Engineer: The target is a DUF1801 domain-containing protein from Flavobacterium.
Target sequence: MDTETASFFEKLSHPLQAGILHLRDGIKNSFPSLRENIKWNAPNYQYKDIDFLTFNLAKPKEIRLVLHRGAKVKEALTDNLIDDQSGLLQWAAKDRAILTFSSMDEITAQEQNLKAIIQKWMDRL
Starting binder: SEELYDEVVELLKKKNTPEHLNAIQLFFGYYILGDKEDLKEATKFVEKKGDEKLKKVFKEVISQ

Co-folded model of the target and the binder:
């Protein structure tokens, strides 16, 4: 774990920080091959050197997990990148979507759906 | 442009205050997600607290 990542979590001050830490632990335990760093002032995860999963903690009442394919130019998509039957994803584009959590209860209720979504996204990278 | 986006992020990061660092996340929400509320909050912050260089680059990036 690099120094910047350690410092970020050590200094983390957010009303939902217990939920943020729980999500982080779940991601690391379920997907140990992912690289974790700090990018855009938030925890960020890479698969095959592609930034694809980034926390957004700008709002004190919620945690957003952003799924994307980084900044590189990608071929156009005809459909959303994955098929999400859970309804958790809010799509901003065919390769950019958000999951939003406002409580630990929401996080624990949706943990298995989140894991499935992350795996499906990784399979498309 | 991606260069202007990176410059906004670096200008905010260099100031290294909690509010400037939070603005990076608001700007990410706008730039990656198109989130209009994030843009509104980032714009309010930059107009109220940003130095002149940040204001200029930010305005240029959001006008594209």
Everything here, structures and outcomes alike, is computed by a structure prediction model, and none of it has been tested at the bench. The starting binder is the first parent. Does Glu37Lys/Asp38Asn, at the start of the binder's third helix, reduce its affinity for the target?

Analyst: Yes, predicted affinity decreases. In the parent, the binder's Asp38 forms salt bridges with the target's Lys59 and Arg64, while Glu37 only grazes Lys59. In the variant, neither Lys37 nor Asn38 keeps a steady contact. The likely reason is charge: asparagine is neutral and cannot form a salt bridge, and lysine is positive, like the target residues nearby. The pair doesn't show how the loss divides. The parent stays.

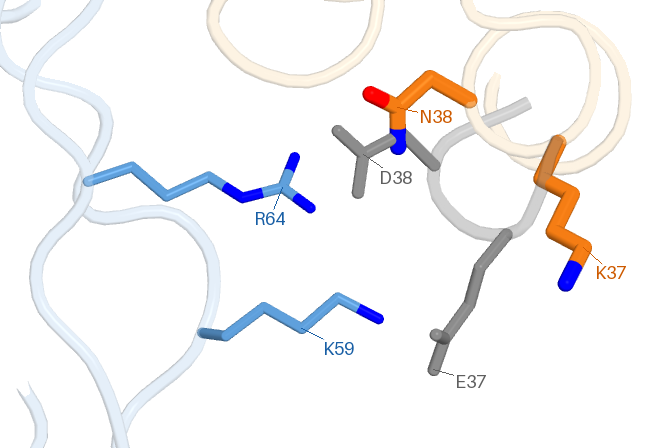
Close-up of Glu37Lys/Asp38Asn, with the old side chains gray, the new ones orange and the target's Lys59 and Arg64 blue. In every panel, a dashed line is a polar contact in that particular model; a bond that most other predictions lack is treated as absent in the text.

Engineer: Take one half of that pair alone. Hypothetically, would Glu37Lys make this binder worse at binding the target or better?

Analyst: Neither better nor worse, by prediction. Glu37's slight touch on the target's Lys59 disappears, and little seems to depend on it. Since this mutation alone is roughly neutral, the loss in the previous step probably needs Asp38Asn, either by itself or in combination. The parent is unchanged.

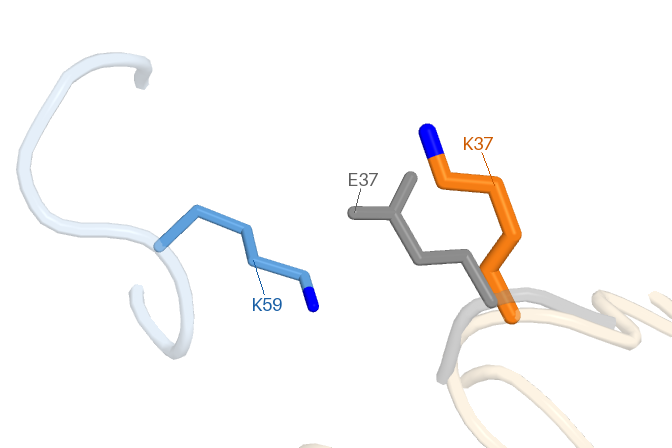
Close-up of Glu37Lys, with the target's Lys59.

Engineer: Now the start of the second helix. What happens to affinity for the target when Leu21Ser is introduced into the binder?

Analyst: Predicted affinity falls. Residue 21 holds the target's Asn41 through a hydrogen bond from its own backbone, and that bond is still there with serine. The listed contacts therefore don't explain the drop. One possibility is that a small polar side chain gives up greasy surface that leucine supplies, but that is only an inference. The parent stays.

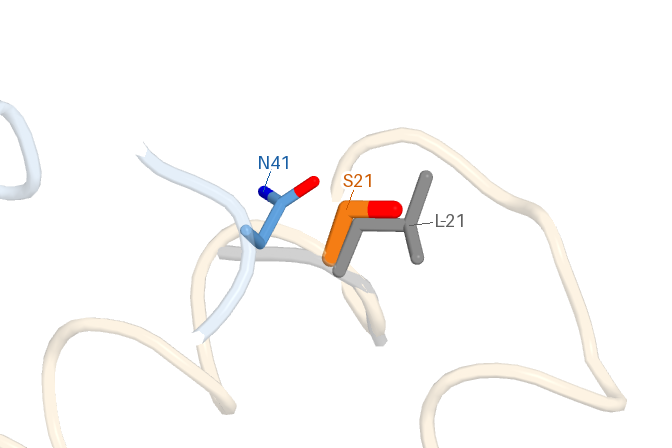
Close-up of Leu21Ser, with the target's Asn41.

Engineer: What happens to binding in the Leu21Tyr/Leu26Ala variant, which changes two positions on the second helix?

Analyst: It likely goes down, and by a lot. In the parent, Leu21 bonds to the target's Asn41 through its backbone and Leu26 lies against the target's Ala58. For the variant, the model finds no binding arrangement it trusts, so there are no new contacts to interpret. Alanine offers much less surface than leucine at 26, which may contribute, but the two mutations can't be separated. The parent stays.

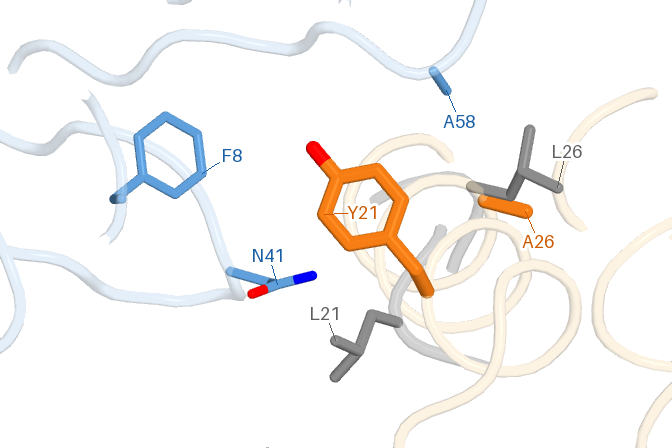
Close-up of Leu21Tyr/Leu26Ala, with the target's Phe8, Asn41 and Ala58.

Engineer: Does Leu21Gln/Ile32Trp reduce the binder's affinity for the target? Position 32 is near the end of the second helix.

Analyst: Yes, predicted affinity decreases sharply. Oddly, the contacts look richer. Gln21 keeps the backbone bond to the target's Asn41. Trp32 keeps Ile32's backbone bond to Arg96 and its packing there, and adds Gly70 and Ala71. Elsewhere, the binder's Glu2 reaches Ala71 and Val9 reaches Trp40. More contact is not automatically better binding, and these contacts don't reveal what goes wrong or which mutation is responsible. The parent stays.

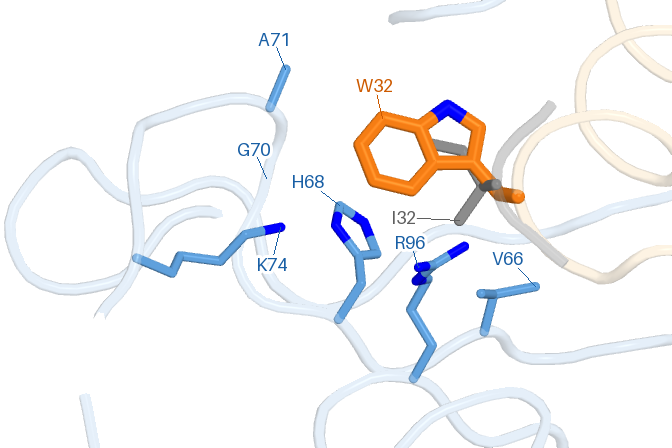
Close-up of Ile32Trp, with the target's Val66, His68, Gly70, Ala71, Lys74 and Arg96.

Engineer: Stay at position 32, with a slimmer side chain. Hypothetically, would Ile32Met make this binder worse at binding the target or better?

Analyst: Better, by prediction. Met32 keeps the backbone bond to the target's Arg96 and the packing against it, and now also touches His68. Nearby, the binder's Tyr31 gains a backbone bond to Arg96, and Val9 meets Trp40. Methionine is long, flexible and nonpolar, which plausibly lets it cover more of this surface than isoleucine does. As a single mutation, it earns the credit, and this variant becomes the new parent.

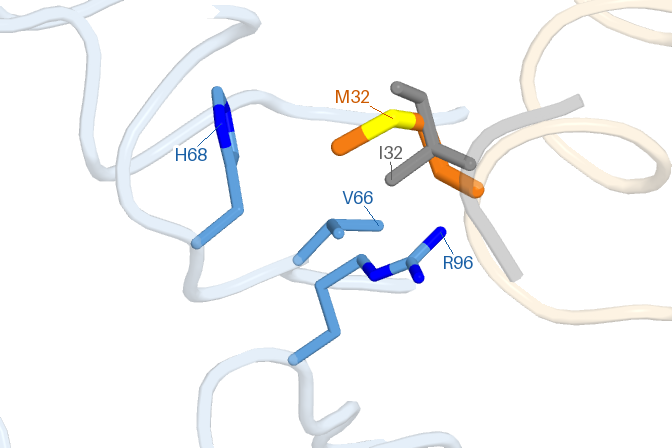
Close-up of Ile32Met, with the target's Val66, His68 and Arg96.

Engineer: With Met32 in place, what happens to affinity for the target when Gln25Glu/Leu26Phe is introduced into the binder, mid-helix?

Analyst: Predicted affinity rises. Gln25's side chain bonds to the backbone of the target's Asn41, Leu57 and Ala58. Glu25 keeps the bonds to Leu57 and Ala58 but now meets Asn41 through that residue's side chain. Residue 26 rests on Ala58 before and after. Phenylalanine's larger nonpolar face may help there, but the gain belongs to the pair, with neither half isolated. This variant is the new parent.

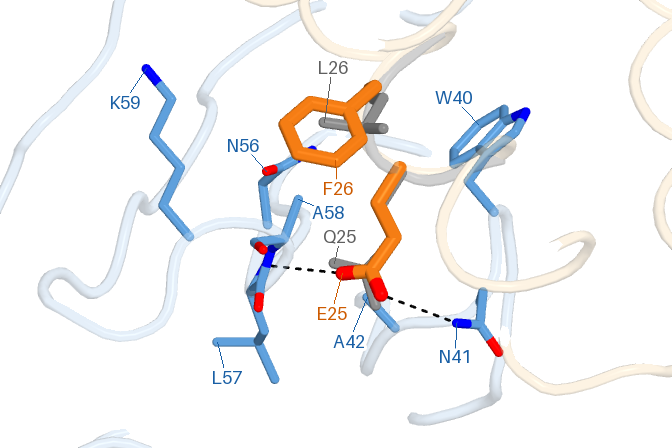
Close-up of Gln25Glu/Leu26Phe, with the target's Trp40, Asn41, Ala42, Asn56, Leu57, Ala58 and Lys59.

Engineer: What happens to binding in the Lys13Tyr/Phe26Tyr variant? Position 13 is on the first helix, and 26 has just changed.

Analyst: It likely stays put. Lys13 only brushes the target's Glu4, whereas Tyr13 packs on Asn41 and bonds to the backbone of Trp40 and Asn41. Tyr26 keeps Ala58, bonds to its backbone and adds Lys59. Those extra contacts bring no predicted gain. Perhaps the cost of burying polar groups offsets the new bonds. The parent stays.

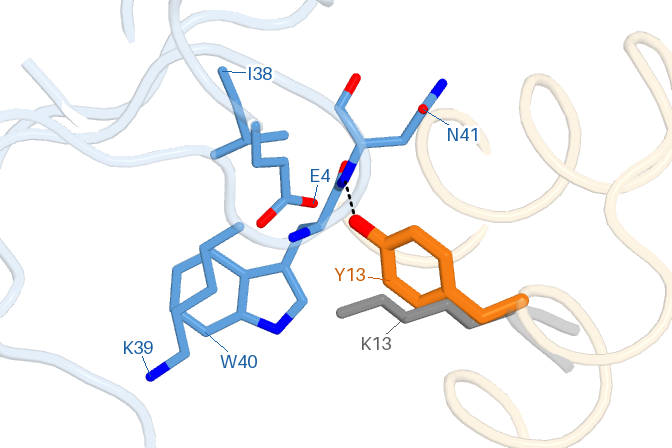
Close-up of Lys13Tyr, with the target's Glu4, Ile38, Lys39, Trp40 and Asn41.

Engineer: Does Ile24Leu/Phe26Met, both on the second helix, reduce the binder's affinity for the target?

Analyst: No, predicted affinity seems steady. Ile24 packs on the target's Trp40 and Asn41, while Leu24 keeps only Trp40. Met26 still covers Ala58. Around them, Leu21 swaps its backbone bond to Asn41 for packing, and the binder's Glu2 and Tyr5 lose their packing on Ala71 and Trp40. All the swapped side chains are nonpolar, which may be why the net change is small. The parent stays.

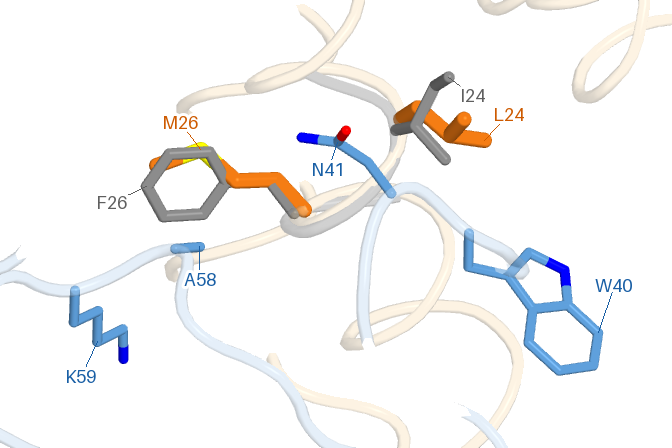
Close-up of Ile24Leu/Phe26Met, with the target's Trp40, Asn41, Ala58 and Lys59.

Engineer: Hypothetically, would Ile24Phe/Glu25Asp make this binder worse at binding the target or better?

Analyst: Much worse, by prediction. The parent's Ile24 packs on the target's Trp40 and Asn41, and Glu25 bonds with Asn41, Leu57 and Ala58. The model can't settle on a pose for the variant, so all of that is in doubt. Aspartate has the same charge as glutamate but is shorter, and phenylalanine is bulkier than isoleucine. Either change could matter, and the pair doesn't say which. The parent stays.

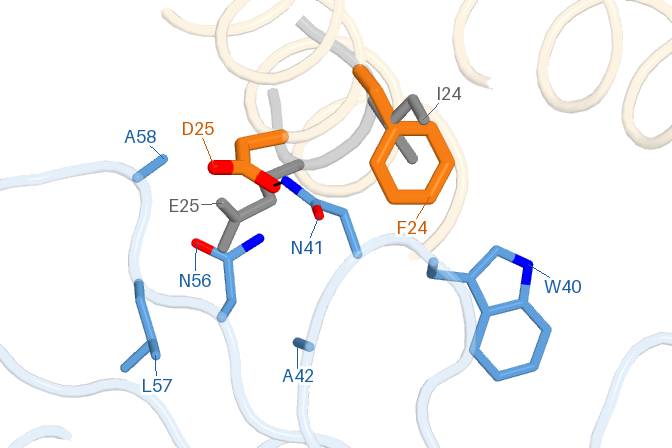
Close-up of Ile24Phe/Glu25Asp, with the target's Trp40, Asn41, Ala42, Asn56, Leu57 and Ala58.

Engineer: What happens to affinity for the target when Leu21Met/Asn22Asp is introduced into the binder?

Analyst: Predicted affinity falls. Met21 keeps the backbone bond to the target's Asn41 and even packs on it. Asn22 makes only light contact with Asn41 and Ala58, and Asp22 loses the Ala58 part. That is a small change for a plain drop, so the contacts don't account for it, and the pair leaves the cause open. The parent stays.

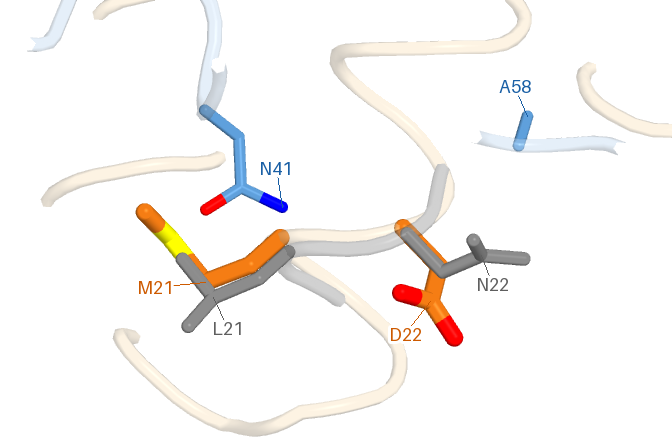
Close-up of Leu21Met/Asn22Asp, with the target's Asn41 and Ala58.

Engineer: What happens to binding in the Asn22His variant, a single mutation at that second position?

Analyst: It likely stays put. His22 packs more firmly on the target's Ala58, and the binder's Phe28 gains Asn56. Against that, Ile24 loses its packing on Asn41, and Glu25 loses its bond to Leu57's backbone. Gains and losses seem to cancel. The parent stays.

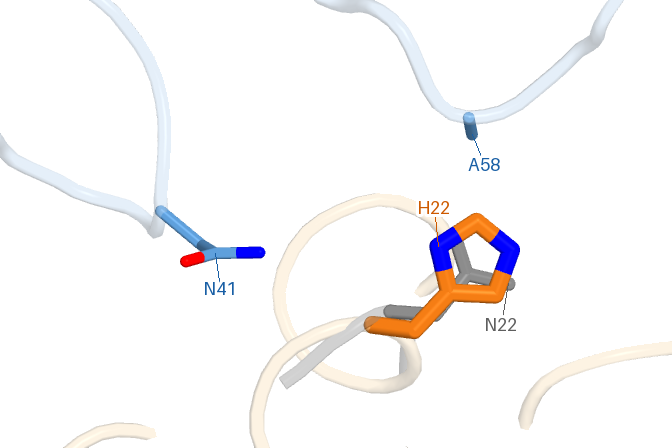
Close-up of Asn22His, with the target's Asn41 and Ala58.

Engineer: Does Gly29Lys, in the middle of the second helix, reduce the binder's affinity for the target?

Analyst: Yes, predicted affinity decreases sharply. Gly29 makes only faint contact with the target's Asn56, yet with lysine the model no longer finds a pose it trusts. The probable reason is size: glycine has no side chain, and lysine puts a long, charged one where the helix runs close to the target. The parent stays.

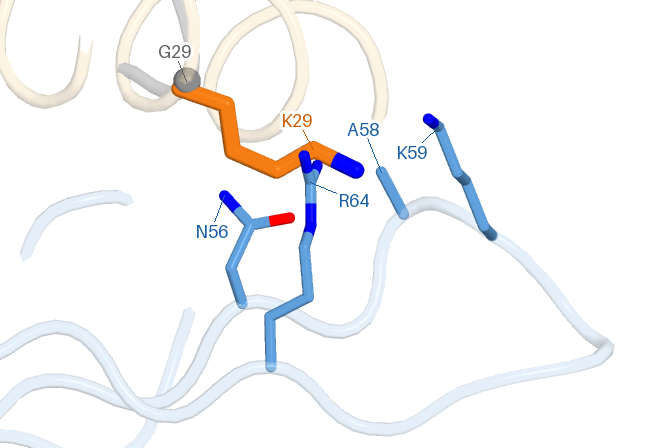
Close-up of Gly29Lys, the variant laid onto the earlier design's pose, with the target's Asn56, Ala58, Lys59 and Arg64.

Engineer: Hypothetically, would Phe28Leu make this binder worse at binding the target or better?

Analyst: Much worse, by prediction. Phe28 packs on the target's Trp40, Thr54 and Val66, but Leu28 reaches only Trp40. Glu25 also loses its bond to Ala58's backbone. Leucine is nonpolar too, so greasiness alone seems not to be enough; the larger, aromatic ring probably matters. The parent stays.

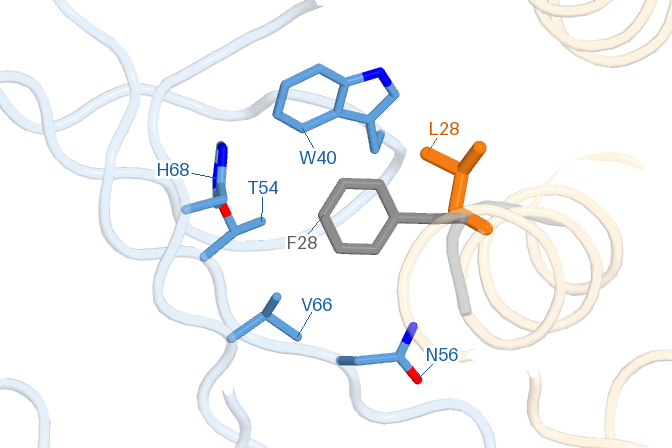
Close-up of Phe28Leu, with the target's Trp40, Thr54, Asn56, Val66 and His68.

Engineer: What happens to affinity for the target when Ile24His/Glu25Ser is introduced into the binder?

Analyst: Predicted affinity falls a long way. His24 keeps Trp40 but loses Asn41. Ser25 still bonds to Asn41 and touches Ala58, but it loses its hold on Leu57 and its bond to Ala58's backbone. Val9 also drops away from Trp40. Serine is short and uncharged, so it plausibly can't replace glutamate's reach, though His24 may share the blame. The parent stays.

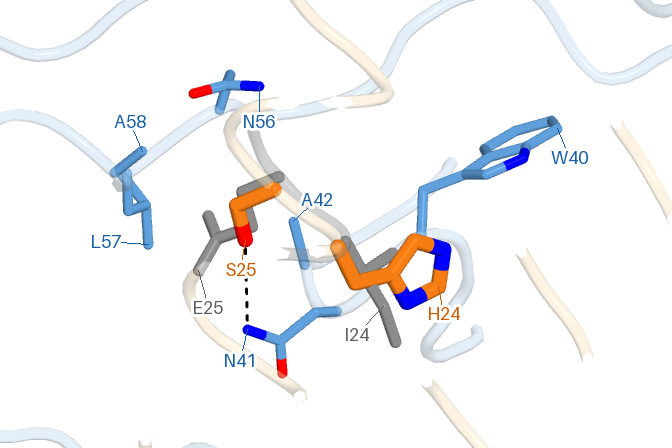
Close-up of Ile24His/Glu25Ser, with the target's Trp40, Asn41, Ala42, Asn56, Leu57 and Ala58.

Engineer: Back to position 28. What happens to binding in the Phe28Gln variant?

Analyst: It likely goes down, again by a lot. Gln28 keeps Trp40 and loses Thr54 and Val66, the same packing that leucine loses. A polar side chain is presumably a poor substitute for an aromatic ring against this largely nonpolar patch. The parent stays.

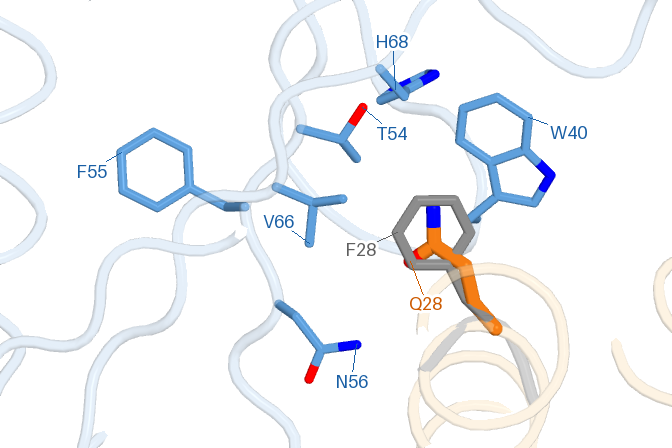
Close-up of Phe28Gln, with the target's Trp40, Thr54, Phe55, Asn56, Val66 and His68.

Engineer: Does Glu25Gln/Met32Phe, which touches two positions changed earlier, reduce the binder's affinity for the target?

Analyst: Yes, predicted affinity decreases. Gln25 bonds to the backbone of Asn41, Leu57 and Ala58, as it did at the start. Phe32 keeps Met32's contacts with His68 and Arg96 and adds Trp40, Gly70 and Ala71. As with Trp32, a broader footprint comes with a poorer prediction. The contacts don't explain it, and the pair can't assign the loss. The parent stands, and it is the best design overall, predicted to bind far better than the starting binder. It carries Gln25Glu, Leu26Phe and Ile32Met.
Final binder: SEELYDEVVELLKKKNTPEHLNAIEFFFGYYMLGDKEDLKEATKFVEKKGDEKLKKVFKEVISQ

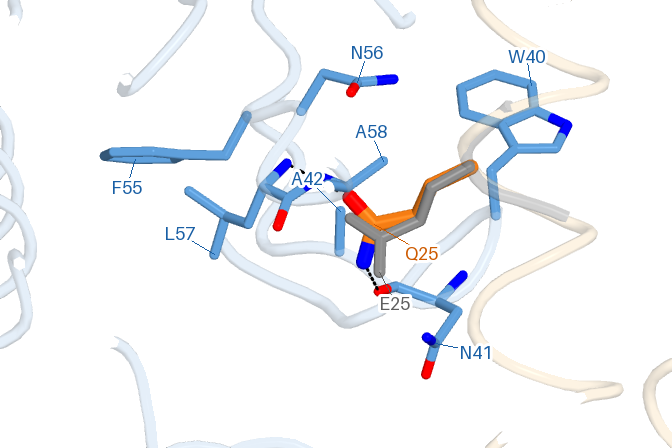
Close-up of Glu25Gln, with the target's Trp40, Asn41, Ala42, Phe55, Asn56, Leu57 and Ala58.



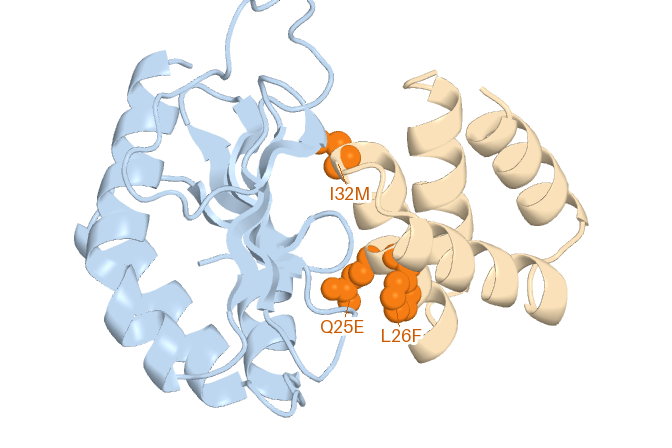
The whole final complex, with the target pale blue, the binder pale orange and the side chains that differ from the start shown as orange spheres.

Engineer: So what does this target want from a binder?

Analyst: The predictions favor a second helix that does most of the work. Position 28 needs phenylalanine, packed on the target's Trp40, Thr54 and Val66; leucine and glutamine both fare far worse. Position 29 should stay glycine, since lysine there is costly. Position 32 favors methionine, nonpolar and flexible, against His68 and Arg96. Aromatic side chains there do worse, but only in paired tests.

Position 25 favors a side chain long enough to bond with Asn41, Leu57 and Ala58. Glutamate is in the best design, while aspartate and serine appear only in poor pairs. Position 26 wants a side chain that covers Ala58: phenylalanine, tyrosine and methionine all appear in designs that hold up, and alanine appears in one that fails. Position 24 seems to suit isoleucine or leucine against Trp40. Leucine is the safest choice at 21, though the reason is unclear, and 22 tolerates histidine.

On the third helix, keep Asp38 for the positive Lys59 and Arg64; Glu37 looks dispensable. Avoid trimming the central aromatic ring, crowding Gly29, or judging a mutation by its number of contacts, because several variants gain contacts without any predicted gain in affinity.